# Mutating a minibinder against a Rickettsia TfoX/Sxy family protein

The target was a TfoX/Sxy family protein from Rickettsia, or possibly one domain of it.

Target sequence: MFGGYGIYKGGVMIGIIKSNELYFKSDLSTYEYFQSFGSEPFVYQSKGKLVTLSYWKVLSEIMEDQELLGKWFKLALNAAINSQKKK

Starting binder: QKVIKILLSLFPFLVSDVDPEEVERILNRLAKSGGSNIVSISLSRDEDGNLYLYVYMVKNGRIRRKRERIPDDASEKEVRKIAEKFIEKLQ

This is the structural model for those sequences.
């Protein structure tokens, strides 16, 4: 079965949805902030290896707090834009 | 198989097992938190096996759903053109 959800803003991928959980894009400037809430990055297994992606779980307490969700959203958007620029 | 690989290179995280109602709920919350022009993209086949690119859009606080058929025999150019049209909707 093929299907899944990528979340895009302005043509850049800012997040993914898997198993009814939202994950937001991170970069070097944001991952410690996300981590400080107890979040963890998305990890999946590929060819016997664990692959960690720069997308961090948006915890339920964040989803339920519109101001925090907005902050996380802005950080994810900036991270996604910066990744596209190829520093 | 070729078409799907091309789409995955353009949309690298096409993840299954998501309830469409949950996608709408998440998109609504993002829109309320100051998000606009947010798009959710997925791939799905219908009952007849036709491949579709599904797009959920949040614009002016409203969620709209559109789909675009992707021919199974599409060339890489054609697949990229279809995908680029969806990107243009994110202005």
């Amino acid at each position: 079965m093929f299907g899944g959800y990528g979340i895009y803003k302005g043509g850049v991928m800012i997040g993914i949805i898997k198993s009814n959980e939202l994950y937001f894009k991170s970069d070097l400037s944001t991952y410690e902030y996300f981590q400080s809430f107890g979040s963890e990055p998305f990890v999946y297994q590929s060819k016997g290896k664990l692959v960690t992606l720069s997308y961090w779980k948006v915890l339920s307490e964040i989803m339920e707090d519109q101001e925090l969700l907005g902050k996380w959203f802005k950080l994810a958007l900036n991270a996604a834009i910066n990744s596209q620029k190829k520093k | 198989q070729k078409v799907i690989k091309i789409l995955l290179s353009l949309f690298p995280f096409l993840v299954s097992d998501v309830d469409p109602e949950e996608v709408e709920r998440i998109l609504n919350r993002l829109a309320k938190s100051g998000g606009s022009n947010i798009v959710s993209i997925s791939l799905s086949r219908d009952e007849d096996g036709n491949l579709y690119l599904y797009v959920y859009m949040v614009k002016n606080g409203r969620i709209r759903r559109k789909r675009e058929r992707i021919p199974d025999d599409a060339s890489e150019k054609e697949v990229r053109k279809i995908a680029e049209k969806f990107i243009e909707k994110l202005q």

All structures and outcomes here were computed, not measured.

## F13->H, L27->D and R29->Q

For F13->H, L27->D and R29->Q, the predicted outcome was a large loss of affinity relative to the starting binder. Loop residue F13 had rested on target M13, I16 and L53. In the binder's second helix, L27 had grazed target I7 and R29 had hydrogen-bonded to the backbone of target M63. The mutant could not be placed reliably. Polar groups may have suited the greasy surface poorly, but no single mutation could be blamed.

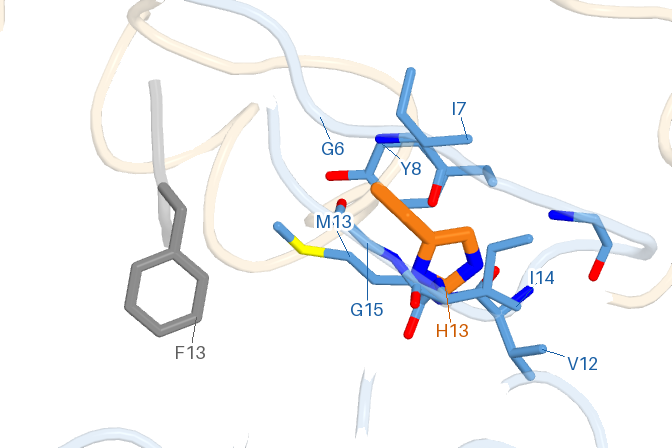
F13->H overlaid on the earlier pose, with the old side chain gray, the new one orange and target residues, including Y8 and M13, blue. Throughout, dashed lines are the polar contacts of just the one model drawn; the text counts only contacts that most of the models share.

## V18->A

With V18->A, predicted binding held steady. This loop valine had touched target Y5, I17 and K18, whereas alanine touched target Y5 and N20. New hydrogen bonds from binder S16 to target Y5 and binder D17 to target S19 may have compensated. The starting binder remained the running best.

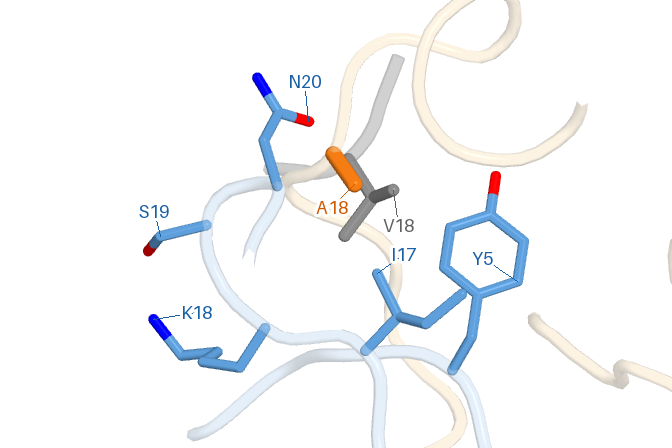
V18->A beside target Y5, I17, K18 and N20.

## R29->A, V39->S and L43->F

The combination of R29->A, V39->S and L43->F was worth a look, because it hardly moved predicted binding. A29 gave up the hydrogen bond to target M63. In the binder's first strand, S39 kept the backbone pairing with target Y8, while F43 lost that with target G3. A new backbone bond between binder N37 and target G10 perhaps offset the losses. The mutations were not kept.

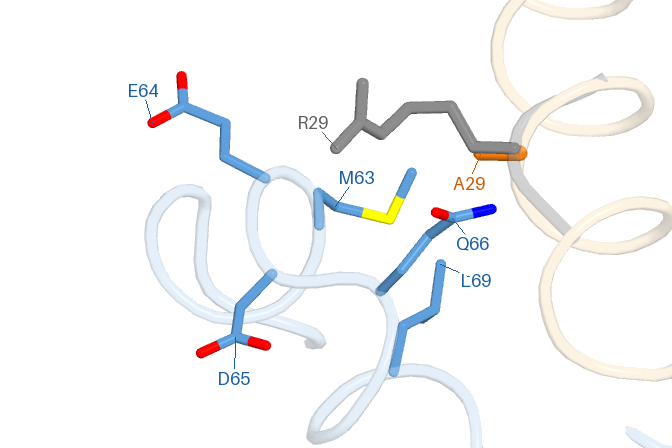
R29->A near target M63 and L69.

## N37->M

For N37->M, the prediction was a loss of affinity. N37, in the first strand, had only brushed target Y8, K9 and G10. The mutant had no dependable pose, and such light contacts did not explain the result.

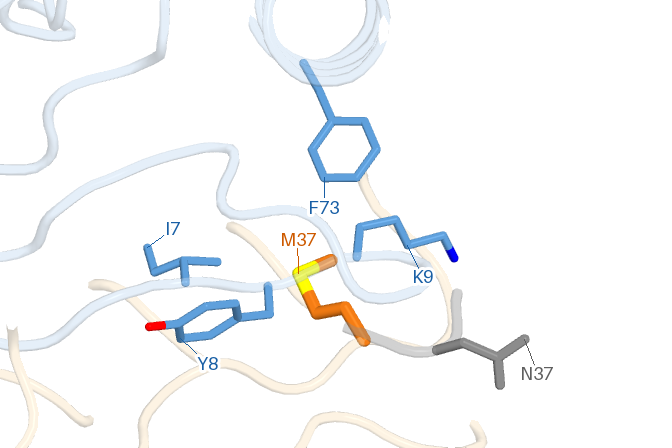
N37->M near target I7, Y8, K9 and F73.

## F13->P, I38->L and Y56->F

With F13->P, I38->L and Y56->F, predicted binding improved greatly, and this mutant became the running best. P13 let go of the target patch around M13. First-strand L38 kept target F73 and added target K9, while second-strand F56 still leaned on target Y5 without its hydroxyl.

The binder also shifted, bringing its V3 onto target Y8 and its I6 onto target M13, while its K32 backbone bonded to target Q66. Some packing was lost, including binder I41 on target Y8. The new seating may have produced the gain, but the mutations' contributions could not be separated.

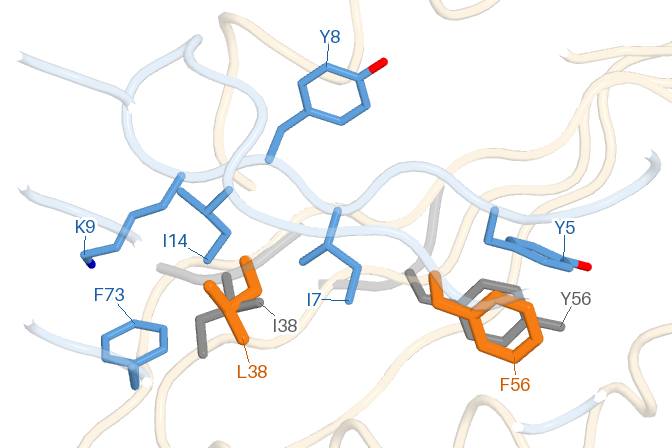
I38->L and Y56->F with target Y5, K9 and F73.

## V15->I

V15->I was of interest because it left predicted binding about the same. In the new pose, neither side chain at this loop position held a lasting target contact, so the extra carbon probably had nothing to engage. Valine stayed.

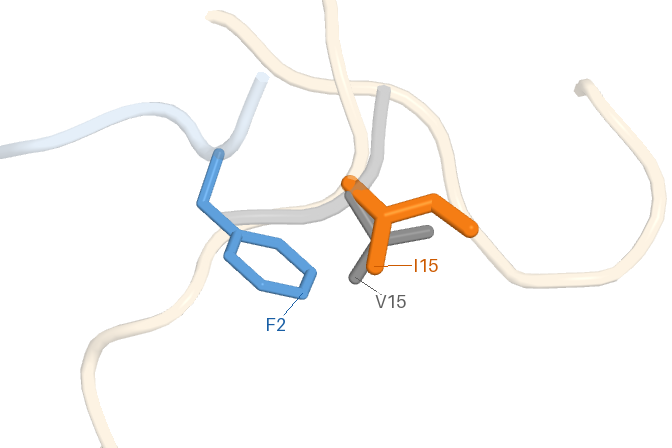
V15->I near target F2.

## R29->Y

The predicted outcome of R29->Y was a loss of affinity. Tyrosine still lay against target M63 but made no hydrogen bond to its backbone. The pose moved, breaking bonds from binder K32, I41 and S42 to target Q66, G6 and G4, respectively. Since alanine had been tolerated here in an earlier combination, accommodating the ring may have cost more than losing arginine's bond.

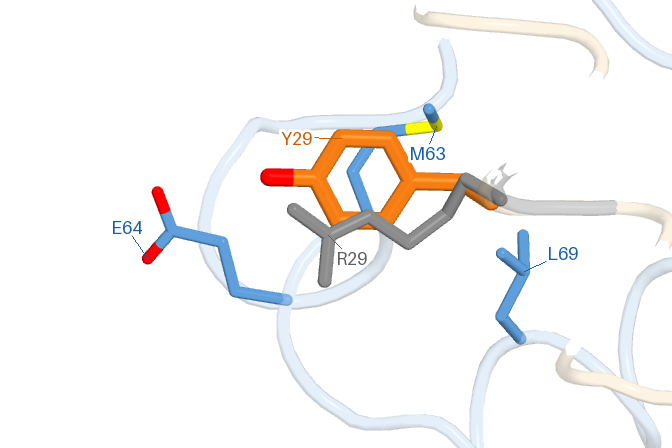
R29->Y beside target M63, E64 and L69.

## S16->Y, L30->V and K32->Y

With S16->Y, L30->V and K32->Y, predicted binding weakened sharply. Loop residue S16 had hydrogen-bonded to the backbone of target G3, and tyrosine found no stable partner. In the second helix, L30 had fitted against target L22, F24 and L69; the shorter valine touched target F24 and F73. Y32 preserved the backbone bond to target Q66. Either of the first two mutations could plausibly have driven the accompanying shift in pose.

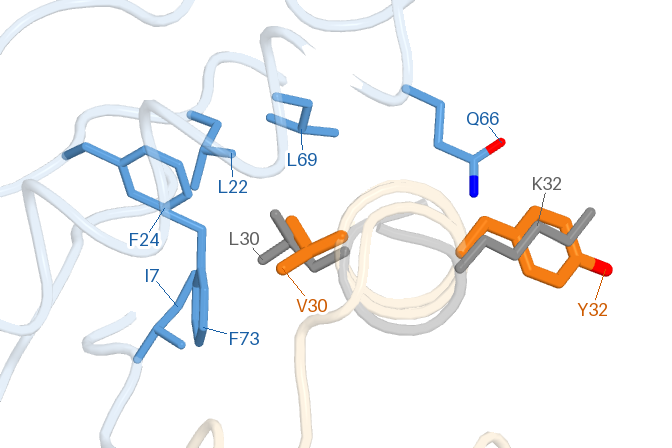
L30->V and K32->Y with target L22, F24, Q66, L69 and F73.

## S16->V, V18->L and V39->M

The set S16->V, V18->L and V39->M deserved a look, because it greatly impaired predicted binding. V16 lacked the hydroxyl that had bonded to target G3, and L18 retained target Y5 but lost target I17 and K18. M39 kept its backbone pairing with target Y8 as the binder shifted, suggesting, without proving, that the trouble lay in the loop.

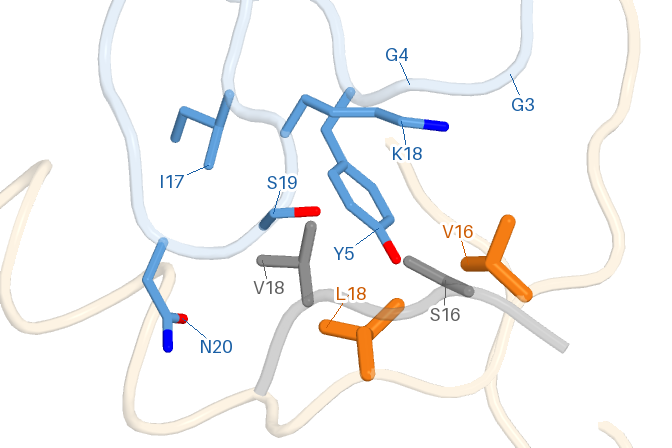
V18->L and S16->V near target G3, Y5, I17 and K18.

## L7->F

For L7->F, the computed result was lower affinity. In the first helix, leucine had skimmed target G6 and Y8. Phenylalanine pressed against target Y5 and Y8 and added a backbone hydrogen bond to the latter, but binder I87 lost its contact with that same tyrosine. The larger ring may have disturbed existing packing.

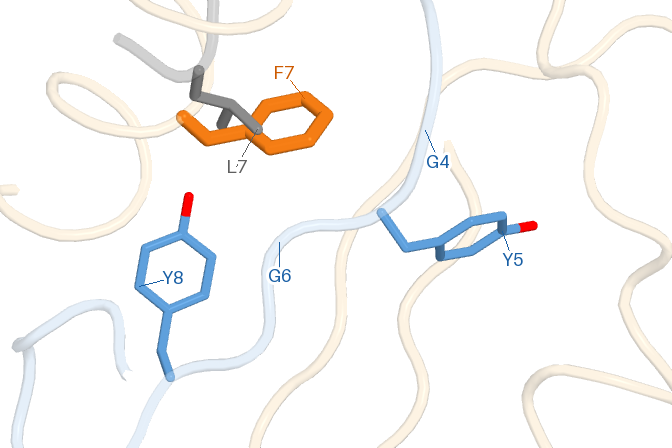
L7->F beside target Y5, G6 and Y8.

## D17->E

With D17->E, predicted binding weakened. The loop aspartate had formed a salt bridge with target K18 and hydrogen bonds with target S19. Glutamate held none of these, and the backbone pairing of binder I41 with target G6 also went. The charge was unchanged, so side-chain length probably mattered.

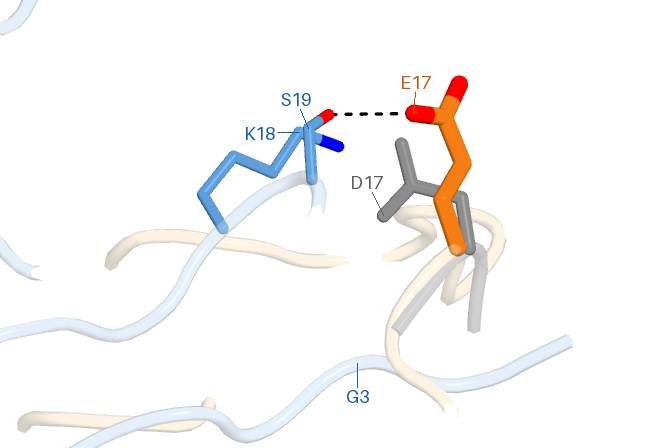
D17->E near target K18 and S19.

## F11->D, L14->N and V39->I

Together, F11->D, L14->N and V39->I were notable for leaving predicted binding essentially unchanged. In the loop, D11 traded packing on target G4 for a backbone bond with target M1, which binder N14 no longer touched. I39 kept its backbone pairing with target Y8 and added packing there. These exchanges may have balanced, and the running best stood.

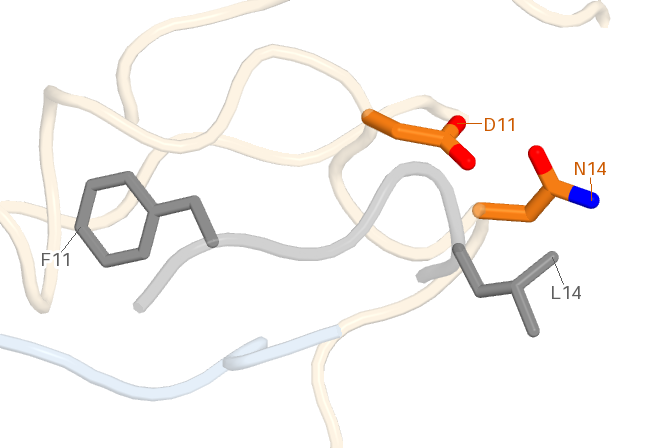
F11->D and L14->N, with the old binder overlaid on the new pose and no target residue near enough to draw.

## N37->F

For N37->F, the predicted outcome was a loss of affinity. The ring reached target I7 and F73, but binder K32 and S33 lost their hydrogen bonds to target Q66, and binder L38 came off target K9. Contacts gained elsewhere evidently did not compensate. Like methionine, phenylalanine may have been too bulky or greasy here.

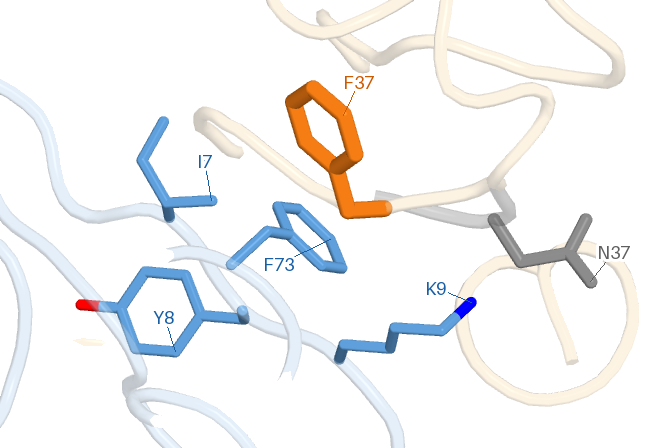
N37->F with target I7, K9 and F73.

## D19->T

With D19->T, modelled binding weakened. The backbone of this loop aspartate had hydrogen-bonded to target N20, whereas threonine made no persistent contact. Binder I87 also left target Y8, although binder L27 gained target I7. A branched side chain may have changed the loop's preferred shape.

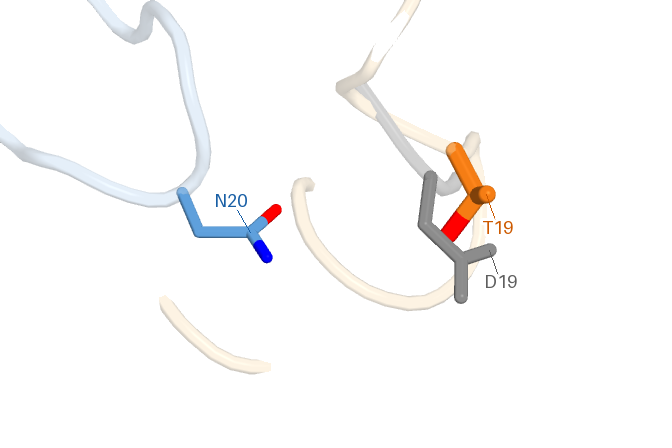
D19->T beside target N20.

## P13->I, E22->N and S42->L

The mutant with P13->I, E22->N and S42->L merited a look, because it impaired predicted binding. I13 scarcely reached the target, and second-helix N22 added a hydrogen bond to target N20. First-strand L42 still touched target Y5 but could not replace serine's bond to the backbone of target G4. That loss may have contributed, as may a shift that pulled binder V3, I6 and V18 off target Y8, M13 and Y5.

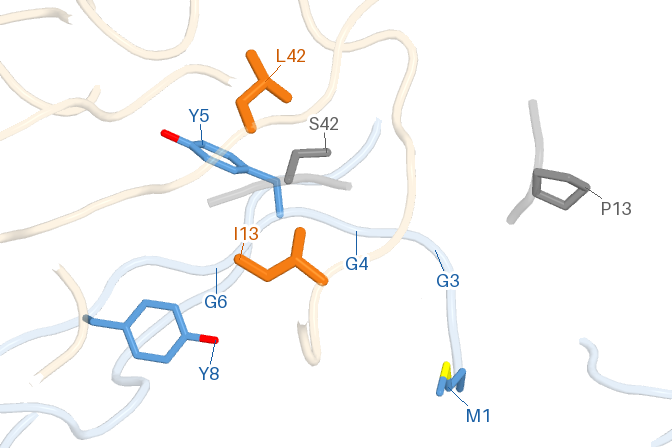
S42->L and P13->I near target G4, Y5 and G6.

## D17->R, R29->M and L38->V

For D17->R, R29->M and L38->V, the prediction was a large loss of affinity. R17 lost the contacts with target K18 and S19, perhaps repelled by the lysine. M29 touched target M63 without a hydrogen bond, and V38 kept target F73 but lost target K9. The pose shifted too, and each mutation's share remained unknown.

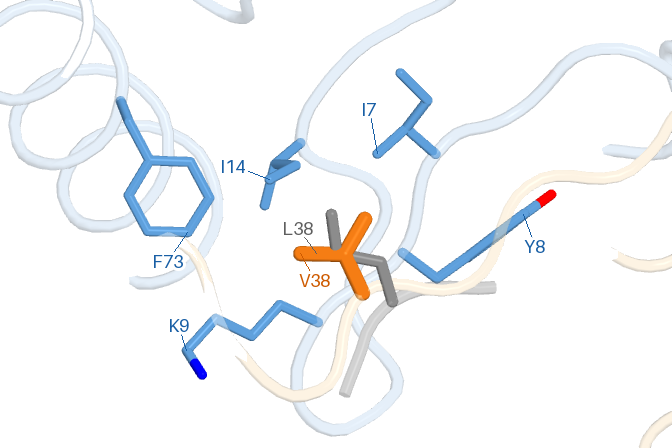
L38->V with target K9 and F73.

## S40->A

With S40->A, predicted binding improved, and this mutant became the running best. The first-strand serine had hydrogen-bonded to the backbone of target G6, whereas alanine only lightly touched target Y5, G6 and I7. The contacts alone did not explain the gain. Possibly the bond had not repaid the cost of stripping water from the hydroxyl.

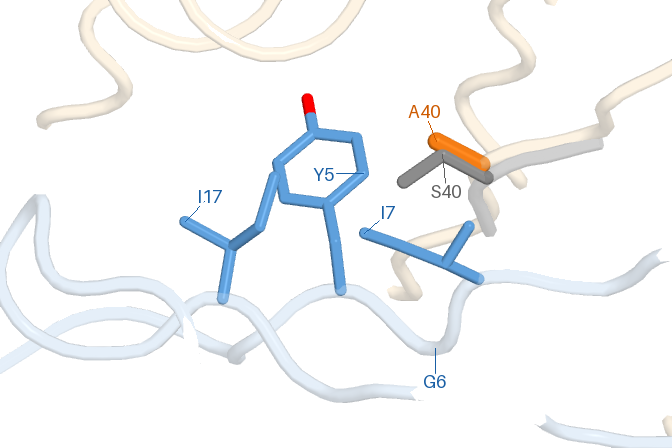
S40->A near target Y5, G6, I7 and I17.

## D17->L

D17->L was worth examining, because it weakened predicted binding. In the model of the new running best, D17 merely grazed target F2. Leucine made no lasting contact, and binder K32 lost its bond to target Q66. With no salt bridge to lose this time, aspartate's value may have lain partly in shaping the loop.

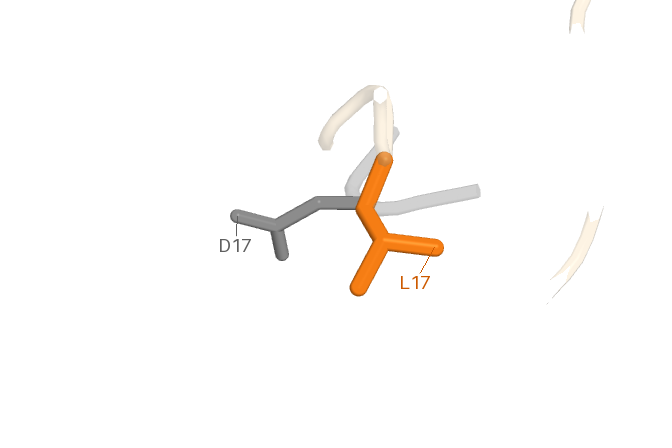
D17->L, with no target residue close enough to show.

## S33->A

For S33->A, the predicted outcome was no real change in affinity. In the second helix, alanine kept the packing against target L69 but gave up the hydrogen bond to the backbone of target Q66, which therefore seemed to contribute little on balance. Serine was retained.

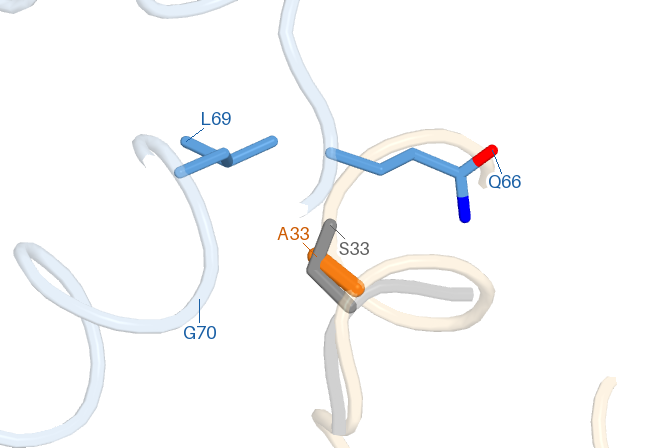
S33->A beside target Q66, L69 and G70.

## The final design and what the target wanted

The best design carried F13->P, I38->L, S40->A and Y56->F. It had a confidently modelled interface and was predicted to bind far better than the starting binder.

Final binder: QKVIKILLSLFPPLVSDVDPEEVERILNRLAKSGGSNLVAISLSRDEDGNLYLYVFMVKNGRIRRKRERIPDDASEKEVRKIAEKFIEKLQ

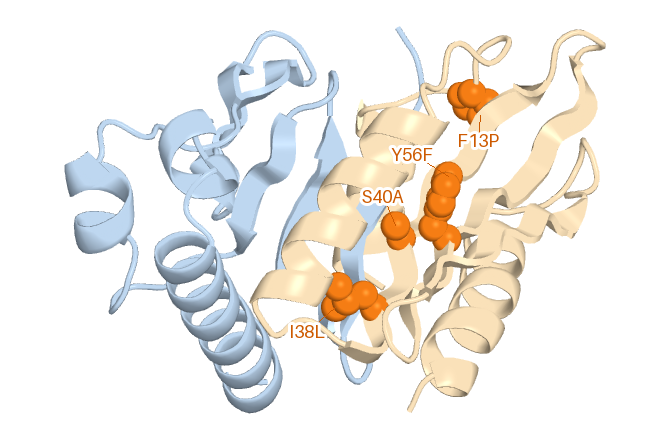
The final complex, with the target pale blue, the binder pale orange and the side chains that differ from the start as orange spheres.

The predictions favored a binder strand paired with the target's, through the backbones of binder V39 and I41 against target Y8 and G6. That pairing at position 39 survived every side chain tried. Nearby, the binder did better with alanine than serine at 40, and better with asparagine than large hydrophobic residues at 37.

Hydrophobic side chains carried much of the remaining interface. Binder I26 covered target I17 and L22, binder L30 met target L22, F24 and L69, and binder L38 lay on target K9 and F73. Binder V18, V23 and F56 gathered around target Y5, while binder V3 and I87 touched target Y8. P13, L38 and F56 were favored as a set.

Among the binder's polar residues, the predictions favored aspartate at 17 and 19, and arginine over tyrosine at 29. Evidence from combined mutations also argued against replacing S16 or S42, or shortening L30 or L38. Adding aromatic bulk at binder positions 7, 29 or 37 was best avoided, since it lowered predicted affinity even where the ring made new contacts.